The target is an AraC-type DNA-binding protein from Chitinophaga.

Target sequence: MPEGASNNTMRSKPQKKKQVPVHKADFGNGIEIKYTQIQPGTMAALEPHRDDYFVFFLQDTGEIELMIDFSLQRTKDKGIGYIAPGQVHHYTDKGTVSGWFLAVDIPLVQDAWRNIFEDAKGLQQCIPLDDTTPFTQCLQLIMQYDQYSKSDALQRKVLHSLIDAYVGMVANAFLQANDDSRQQTNRASIICRQFKELVKEHFLTLKSPAAYADKMNLSLSYLNEMVKGHTGFPVSHWIQQESLREAKRLLYYTDLTTKEIAFRTGFEDHTYFTRVFRKLAGETPLTFRARYRDLSNLSL

Starting minibinder sequence: GAEDFFESEEEAEELKRQIFKDFFGDSPDNEKIREDFERGMRYVDERSLSEDEFLEIAFDVADRIAEGDTDFLENY

A model of the two together, with the target as the first chain:
């Protein structure tokens, strides 16, 4: 509202809910990797935000505390953690911290690993490790090949294989650590798990939140309350994210047109699909394809 | 482009229908929700908005209604 001579009451118009900033992936090789020693308070200066990429970290020394989707996560001594795309997070530091950060674009995290991380949301996302050696050896190779890949496309394929191996090692560690937590049975967690399973199974043909609520014999309002309360995002968000993930896969692995991809991901109108894709991904489908086609052959 | 403006009210109405269908489906049981969405969008049809701005606001209105947060409609 402009500041005029008259007071325009804010109650007479809808007001946008203030959104937490979204950091978008803009990585040359699909990743950003660094080893760092961080002084107290440095990471805590970052405001709460969401990323549209994965963050993986491995701590060598010190203690980090994270707030991830309103759940306090902490690692002491040697440990690993992850933050999935879309999770609101911010850091607190307790002292000098040293370790690895690895940011990874969504297309480089294969569905098998991604499903494990999605299923573990709301559980432990930071765990201790008794032996970090295999993880750090892999991260050291990733750092080397990130440099080599700047001048050699074949070495970029090696880099992406190393990333897949590392992400798989992290996924396995969390799968094992979270078995006890999966037995935790609160109603929101159960409803969210059932909902996410239905989305994975039906997202190509059922786009509307109301259709999922009907399948679950719940009102849309109640399903949305449970999902938003547990995940931080409404039902529509998760359906859109699954469609977006499939659209990105099709853009990456096929030569299908954006019109064909729109229909294959459940949109009746490809212009609307392009608008939604741009809103959710921050770029058009064709720009996404052009940027990520240089990363092709990850499945060779 | 991303900063395109609507050329006609028909284009804006079609986009609203697409958004509503994506959020709530086309079930007859959604009549109250449809009325609420139309009320929420009544003051957003200003011709000064780009298509992207309109989309952002329409998604916000739909999200609020889906959450049961309809207090913002009391003044419309």
């Amino acid at each position: 509202m402009p500041e005029g001579a008259s007071n325009n009451t804010m109650r007479s118009k809808p007001q946008k809910k203030k959104q937490v900033p979204v950091h978008k992936a803009d990585f040359g090789n699909g990743i950003e990797i660094k080893y760092t020693q961080i002084q107290p308070g440095t990471m805590a200066a970052l405001e709460p935000h969401r990323d549209d990429y994965f963050v993986f970290f491995l701590q060598d020394t010190g203690e980090i505390e994270l707030m991830i989707d309103f759940s306090l996560q902490r690692t002491k001594d040697k440990g690993i953690g992850y933050i999935a795309p879309g999770q609101v997070h911010h850091y607190t530091d307790k002292g000098t911290v040293s370790g690895w950060f690895l940011a990874v674009d969504i297309p480089l995290v294969q569905d098998a690993w991604r499903n494990i991380f999605e299923d573990a949301k709301g559980l432990q996302q930071c765990i201790p490790l008794d032996d970090t050696t295999p993880f750090t050896q892999c991260l050291q190779l990733i750092m080397q090949y990130d440099q080599y890949s700047k001048s050699d496309a074949l070495q970029r394929k090696v880099l992406h294989s190393l990333i897949d191996a590392y992400v798989g090692m992290v996924a396995n560690a969390f799968l094992q650590a979270n078995d006890d937590s999966r037995q935790q049975t609160n109603r929101a967690s159960i409803i969210c798990r059932q909902f996410k399973e239905l989305v994975k199974e039906h997202f190509l043909t059922l786009k509307s939140p109301a259709a999922y609520a009907d399948k679950m014999n719940l009102s849309l309002s109640y399903l949305n309350e449970m999902v938003k309360g547990h995940t931080g995002f409404p039902v529509s968000h998760w359906i859109q994210q699954e469609s977006l993930r499939e659209a990105k896969r099709l853009l990456y692995y096929t030569d299908l047109t954006t019109k064909e991809i729109a229909f294959r991901t459940g949109f009746e109108d490809h212009t609307y699909f392009t608008r939604v894709f741009r809103k959710l991904a921050g770029e058009t489908p064709l720009t996404f394809r052009a940027r990520y086609r240089d990363l092709s052959n990850l499945s060779l | 482009g991303a900063e395109d403006f609507f050329e006609s009210e028909e284009e804006a109405e079609e986009l609203k229908r697409q958004i509503f269908k994506d959020f709530f489906g086309d079930s007859p049981d959604n009549e109250k929700i449809r009325e609420d969405f139309e009320r929420g969008m009544r003051y957003v049809d200003e011709r000064s908005l780009s298509e992207d701005e309109f989309l952002e606001i329409a998604f916000d209105v739909a999200d609020r209604i889906a959450e049961g947060d309809t207090d913002f409609l009391e003044n419309y």

All structures and binding outcomes described here are computed, not measured.

The first mutant puts alanine in place of the binder's Glu51, a helix 3 residue that forms a salt bridge with the target's Arg275. According to the prediction, this makes the binder better at holding the target, and the mutant becomes the baseline, the best design so far, on which further mutations are made and judged. Ala51 rests against Arg275, while the binder's Asp4 takes over the salt bridge. The arginine apparently can find its countercharge elsewhere.

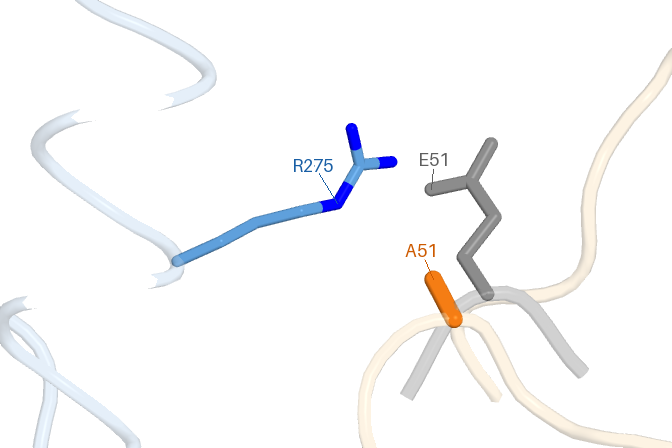
Alanine in place of Glu51 beside the target's Arg275, with the old side chain gray, the new one orange and the target blue. Dashes in these pictures mark polar contacts in a single prediction; some don't hold up in repeat predictions, and the text doesn't count them.

Next comes leucine in place of Ser27, a binder loop residue with no lasting target contact. This mutant is predicted to be a better binder than the baseline and replaces it. Leu27 lies against the target's Ser208 and Ala210, and the binder shifts so that its Asp26 meets the target's Leu206 and hydrogen-bonds to the Lys207 backbone. A larger, nonpolar side chain probably anchors the loop, outweighing the contacts lost by the binder's Ala51 and Ala66.

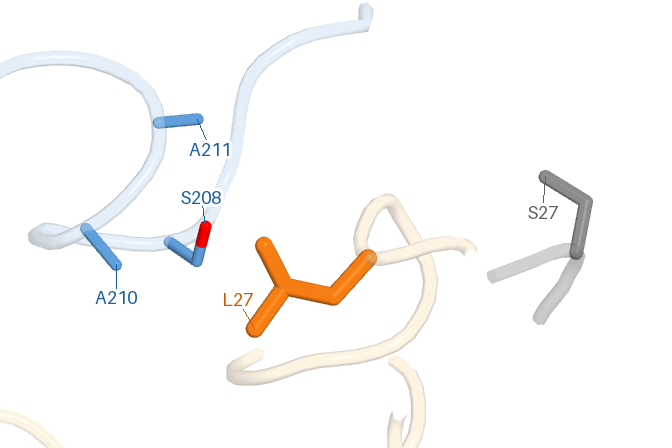
Leucine in place of Ser27 near the target's Ser208, Ala210 and Ala211, with the old binder overlaid on the new pose.

Methionine in place of Leu55 changes a helix 3 residue that touches the target's Arg275 and Lys279. The mutant is expected to bind about as well as the baseline, which stays. Met55 keeps both neighbours and also reaches the target's Val276. In this setting, the two hydrophobic side chains seem to do much the same job.

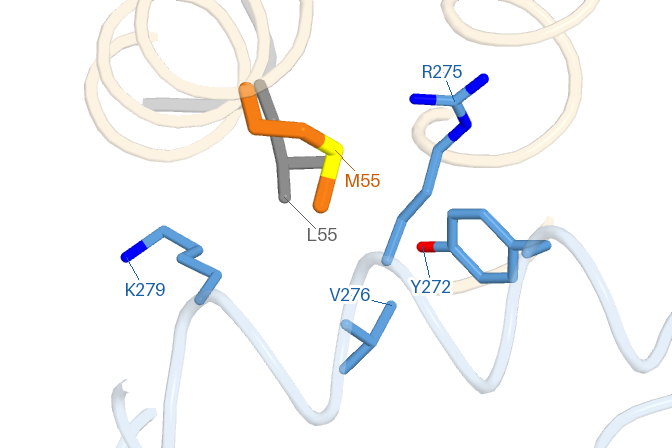
Methionine in place of Leu55 among the target's Tyr272, Arg275, Val276 and Lys279.

Glutamate in place of Ala51, which now only grazes the target's Arg275, restores the binder's original residue. In the prediction, the binder holds the target no better or worse, so alanine stays. The pose shifts, and the binder's Glu51 and Glu11 pair with Arg275 while its Asp4 lets go. Trading acidic partners may bring little net gain, and alanine's earlier advantage seems to depend on context.

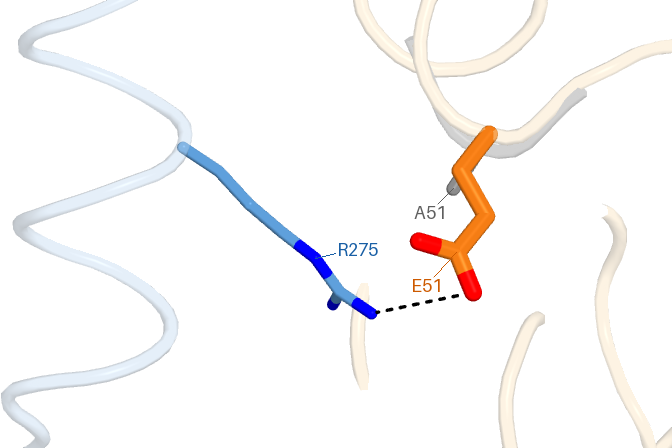
Glutamate in place of Ala51 beside the target's Arg275, with the old binder overlaid on the new pose.

Asparagine in place of Leu27 alters the loop residue lying on the target's Ser208 and Ala210. The mutant is modelled as a worse binder than the baseline and is dropped. Asn27 finds no stable partner, and the binder's Asp26 loses the target's Leu206 and Lys207. Asparagine is close to leucine in size but polar like serine, which suggests that nonpolar character is what holds this loop down.

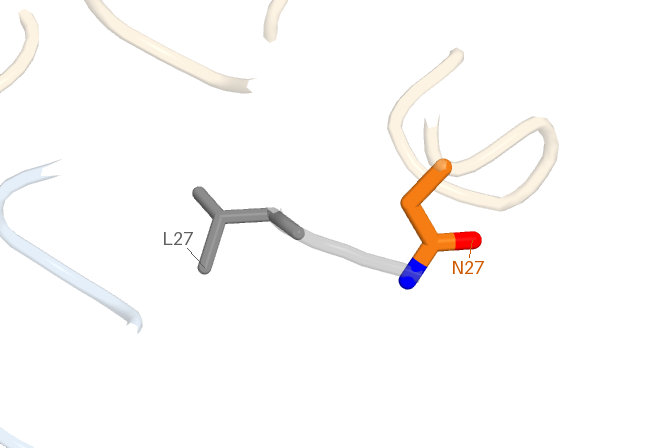
Asparagine in place of Leu27, with the old binder overlaid on the new pose and no target residue near enough to draw.

In helix 1, tryptophan goes in place of Asp22, which touches and hydrogen-bonds to the target's Tyr272. This mutant is expected to bind less tightly than the baseline, so Asp22 stays. Trp22 contacts the target's Lys207, Phe267 and Tyr272, but the hydrogen bond is gone, and the shifted binder loses salt bridges to Arg275 and Arg278 while gaining one to Lys279. The ring's extra surface probably cannot make up for a well-placed polar interaction.

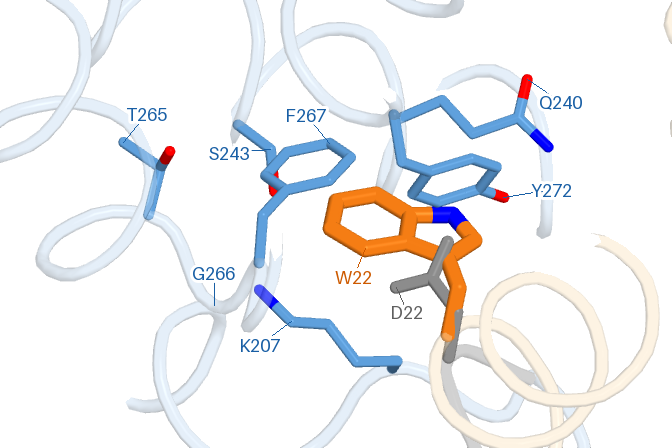
Tryptophan in place of Asp22, with target residues including Lys207, Gln240, Phe267 and Tyr272.

The next mutant combines tyrosine in place of Phe20, a helix 1 residue without steady target contact, and methionine in place of Leu55, which sits on the target's Arg275 and Lys279. According to the prediction, the pair makes the binder far better at holding the target, and both enter the baseline. Met55 meets the target's Tyr272, Arg275 and Val276. In a shifted pose, the backbones of the binder's Asp22 and Phe23 hydrogen-bond to the target's Ser208, and the binder's Glu11 pairs with Arg275. Since methionine alone makes no clear difference, Tyr20 seems to matter, by itself or together with Met55. It makes no lasting target contact, so how it helps is unexplained.

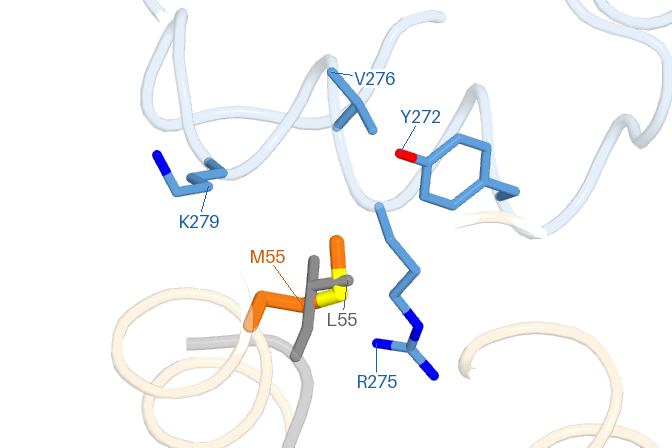
Methionine in place of Leu55 in the double mutant, with the target's Tyr272, Arg275, Val276 and Lys279.

Where helix 1 runs into the loop, threonine in place of Phe24 and glutamine in place of Gly25 change residues whose backbones hydrogen-bond to the target's Ser208. The mutant is predicted to be a far worse binder than the baseline and is discarded. It cannot be placed reliably on the target. Glycine permits backbone angles that other residues resist, and threonine is a poor helix former, so either mutation could distort this turn.

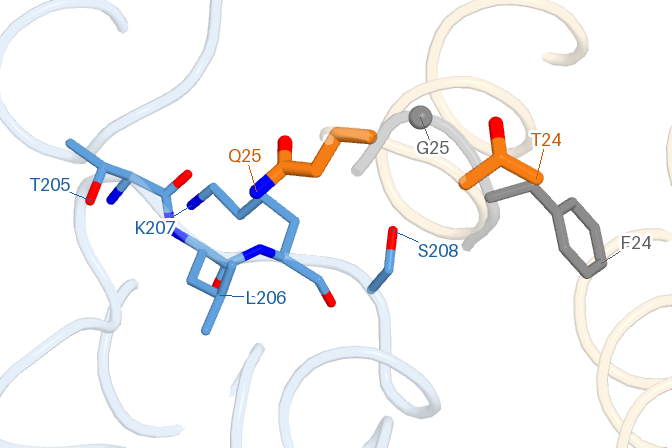
Threonine in place of Phe24 and glutamine in place of Gly25, overlaid on the earlier pose beside the target's Thr205, Leu206, Lys207 and Ser208.

Tryptophan in place of Glu11 comes with tyrosine in place of Phe24, both in helix 1. Glu11 touches the target's Thr271 and pairs with its Arg275, while the Phe24 backbone bonds to its Ser208. The mutant is expected to bind far less tightly than the baseline and is set aside. Trp11 leans on Arg275 without a salt bridge, Tyr24 only brushes Ser208, and the binder's Asp22 and Phe23 lose their backbone bonds to that serine. The lost charge, the disturbed turn or both may be responsible.

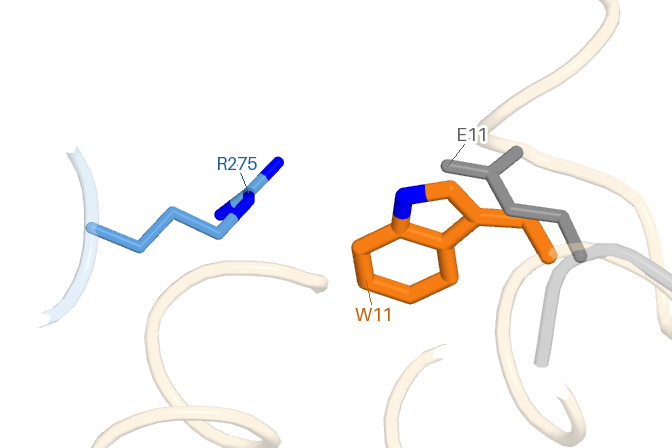
Tryptophan in place of Glu11 beside the target's Arg275, with the old binder overlaid on the new pose.

Glutamine in place of Ile19 in helix 1 and alanine in place of Met55 in helix 3 change residues that both touch the target's Tyr272, with Met55 also reaching its Arg275 and Val276. The prediction has this binder far worse at holding the target, and neither mutation is kept. No trustworthy bound structure emerges. Making one side chain polar and the other small probably strips hydrophobic cover from Tyr272, though their effects cannot be separated.

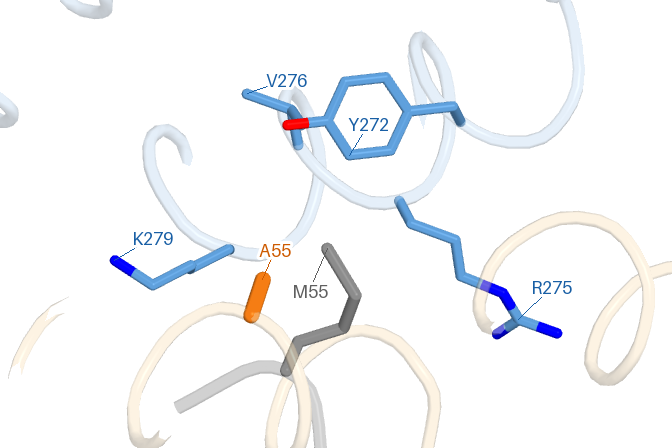
Alanine in place of Met55, overlaid on the earlier pose among the target's Tyr272, Arg275, Val276 and Lys279.

Lysine in place of Asp22 reverses the charge of a binder residue that now touches the target's Lys207 and hydrogen-bonds to its Tyr272 and Ser208. The mutant is computed to be a far worse binder than the baseline and is dropped. Its position on the target is uncertain, but a long, positive side chain would plausibly be repelled by Lys207 and could not accept a hydrogen bond from Tyr272.

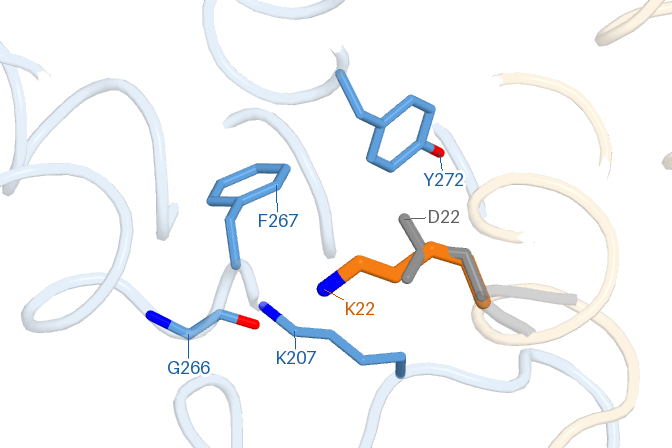
Lysine in place of Asp22, overlaid on the earlier pose near the target's Lys207, Gly266, Phe267 and Tyr272.

Aspartate in place of Leu27 is paired with proline in place of Glu67. The loop leucine covers the target's Ala210 and Ala211, while the helix 3 glutamate touches the target's Leu220, hydrogen-bonds to Ser221 and Asn224, and pairs with Lys228. Predicted binding is far weaker than for the baseline, which stands. Without a dependable pose, either mutation could be the cause: aspartate brings charge to a nonpolar patch, and proline removes a salt bridge and may strain the helix.

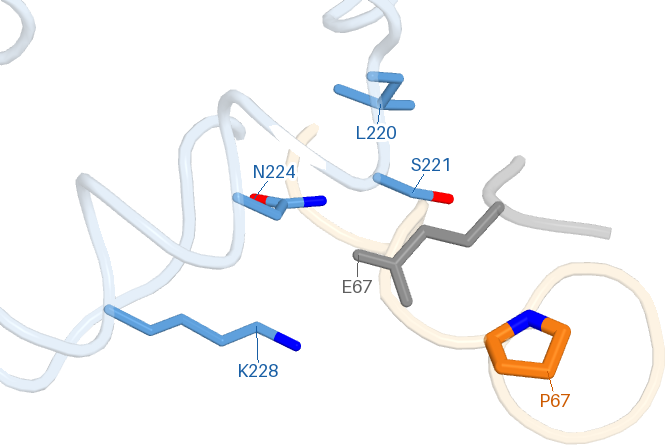
Proline in place of Glu67, overlaid on the earlier pose near the target's Leu220, Ser221, Asn224 and Lys228.

Phenylalanine in place of Asp22 returns to the binder position that contacts the target's Lys207, Ser208 and Tyr272. According to the prediction, this makes the binder far worse at holding the target, so aspartate remains. Phe22 touches the target's Lys207, Gln240, Phe267 and Tyr272 but lacks aspartate's hydrogen bonds, and the binder's Phe24 and Gly25 lose theirs to Ser208. Taken with tryptophan and lysine, this suggests that the site suits a small, negatively charged hydrogen-bond acceptor.

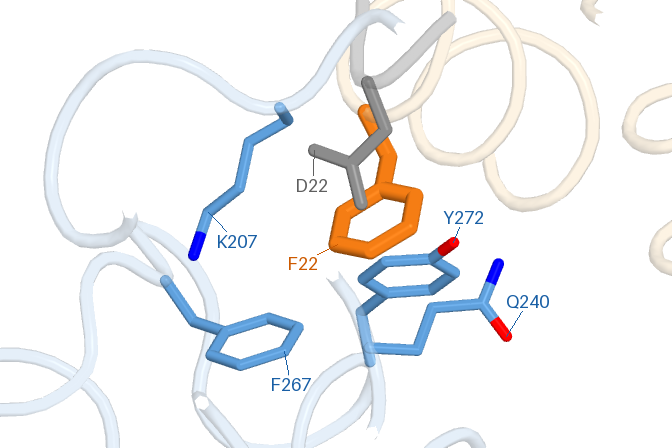
Phenylalanine in place of Asp22 among the target's Lys207, Gln240, Phe267 and Tyr272.

Arginine in place of Gln18, a helix 1 residue lying against the target's Asp269 and Tyr272, accompanies alanine in place of Glu67, the binder's link to the target's Leu220, Ser221, Asn224 and Lys228. The mutant is modelled as a worse binder than the baseline and is not kept. Arg18 retains glutamine's neighbours and adds a salt bridge to the target's Glu268, whereas Ala67 hardly reaches Asn224. The loss at position 67 may outweigh the new bridge, but neither mutation is tested alone.

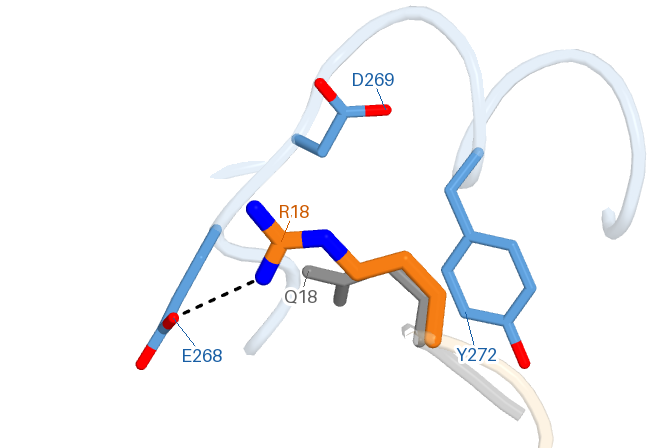
Arginine in place of Gln18 beside the target's Glu268, Asp269 and Tyr272.

Isoleucine in place of Leu15 reshapes a helix 1 side chain that contacts the target's Tyr272 and Arg275. This mutant is expected to bind more tightly than the baseline and takes its place. Ile15 keeps Tyr272 and trades Arg275 for the target's Thr271. The two side chains are isomers, so the gain probably comes from shape, with a branch nearer the backbone fitting this surface better.

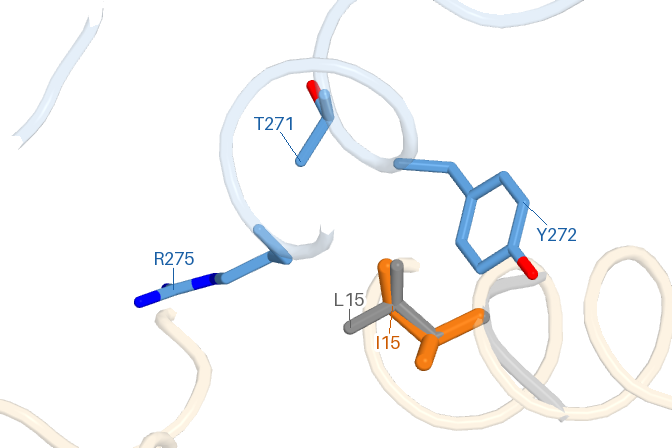
Isoleucine in place of Leu15 near the target's Thr271, Tyr272 and Arg275, with the old binder overlaid on the new pose.

Arginine in place of Lys21, the helix 1 partner of the target's Glu268, comes with threonine in place of Arg47, a helix 2 residue without stable target contact. The prediction leaves the binder no better or worse at holding the target, and the baseline stays. Arg21 preserves the salt bridge, Thr47 just grazes the target's Arg11, and the binder's Ile15 and Asp52 lose some packing. Either positive side chain seems able to serve Glu268.

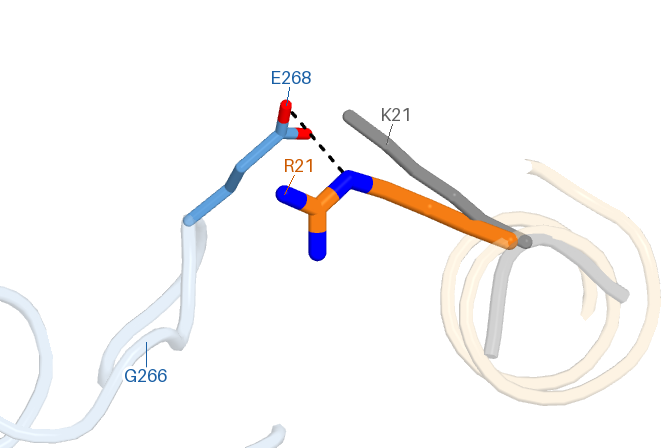
Arginine in place of Lys21 beside the target's Gly266 and Glu268.

The best design overall is therefore the Ile15 mutant, which also carries Tyr20, Leu27, Ala51 and Met55. It is predicted to bind far better than the starting design, with a confidently modelled interface.

Final sequence: GAEDFFESEEEAEEIKRQIYKDFFGDLPDNEKIREDFERGMRYVDERSLSADEFMEIAFDVADRIAEGDTDFLENY

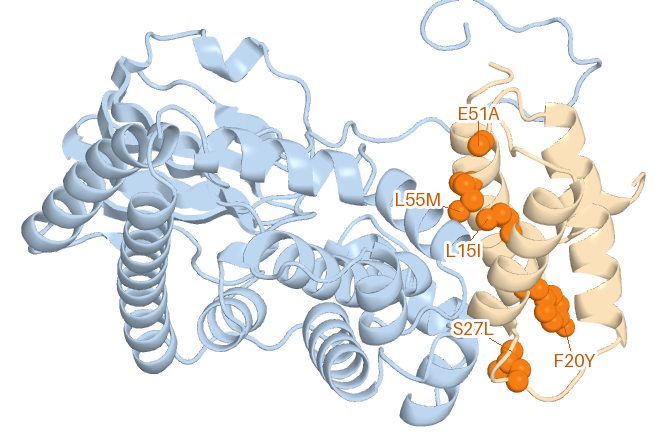
The whole final complex, with the target pale blue, the binder pale orange and side chains that differ from the start as orange spheres.

The predictions favor a binder that surrounds the target's Tyr272 with hydrophobic side chains, here Ile15, Ile19, Met55 and Phe59, and offers it a hydrogen bond from a small acid, Asp22. They also favor a turn at binder positions 22 to 26 whose backbone bonds to the target's Ser208, followed by a nonpolar residue at 27 over the target's Ala210 and Ala211. Tyrosine at binder position 20 is favored alongside Met55, although it makes no steady target contact.

Around this core, the modelled binder matches charges, setting its Glu11, Lys21, Asp52 and Glu67 against the target's Arg275, Glu268, Arg278 and Lys228, respectively. Binder positions 47 and 51 appear tolerant. The predictions argue against bulky or positive residues at 22 and polar ones at 27. Less certainly, since these mutations come in pairs, they argue against altering Phe24 and Gly25, thinning the hydrophobic cover at 19 and 55, or removing the acids at 11 and 67.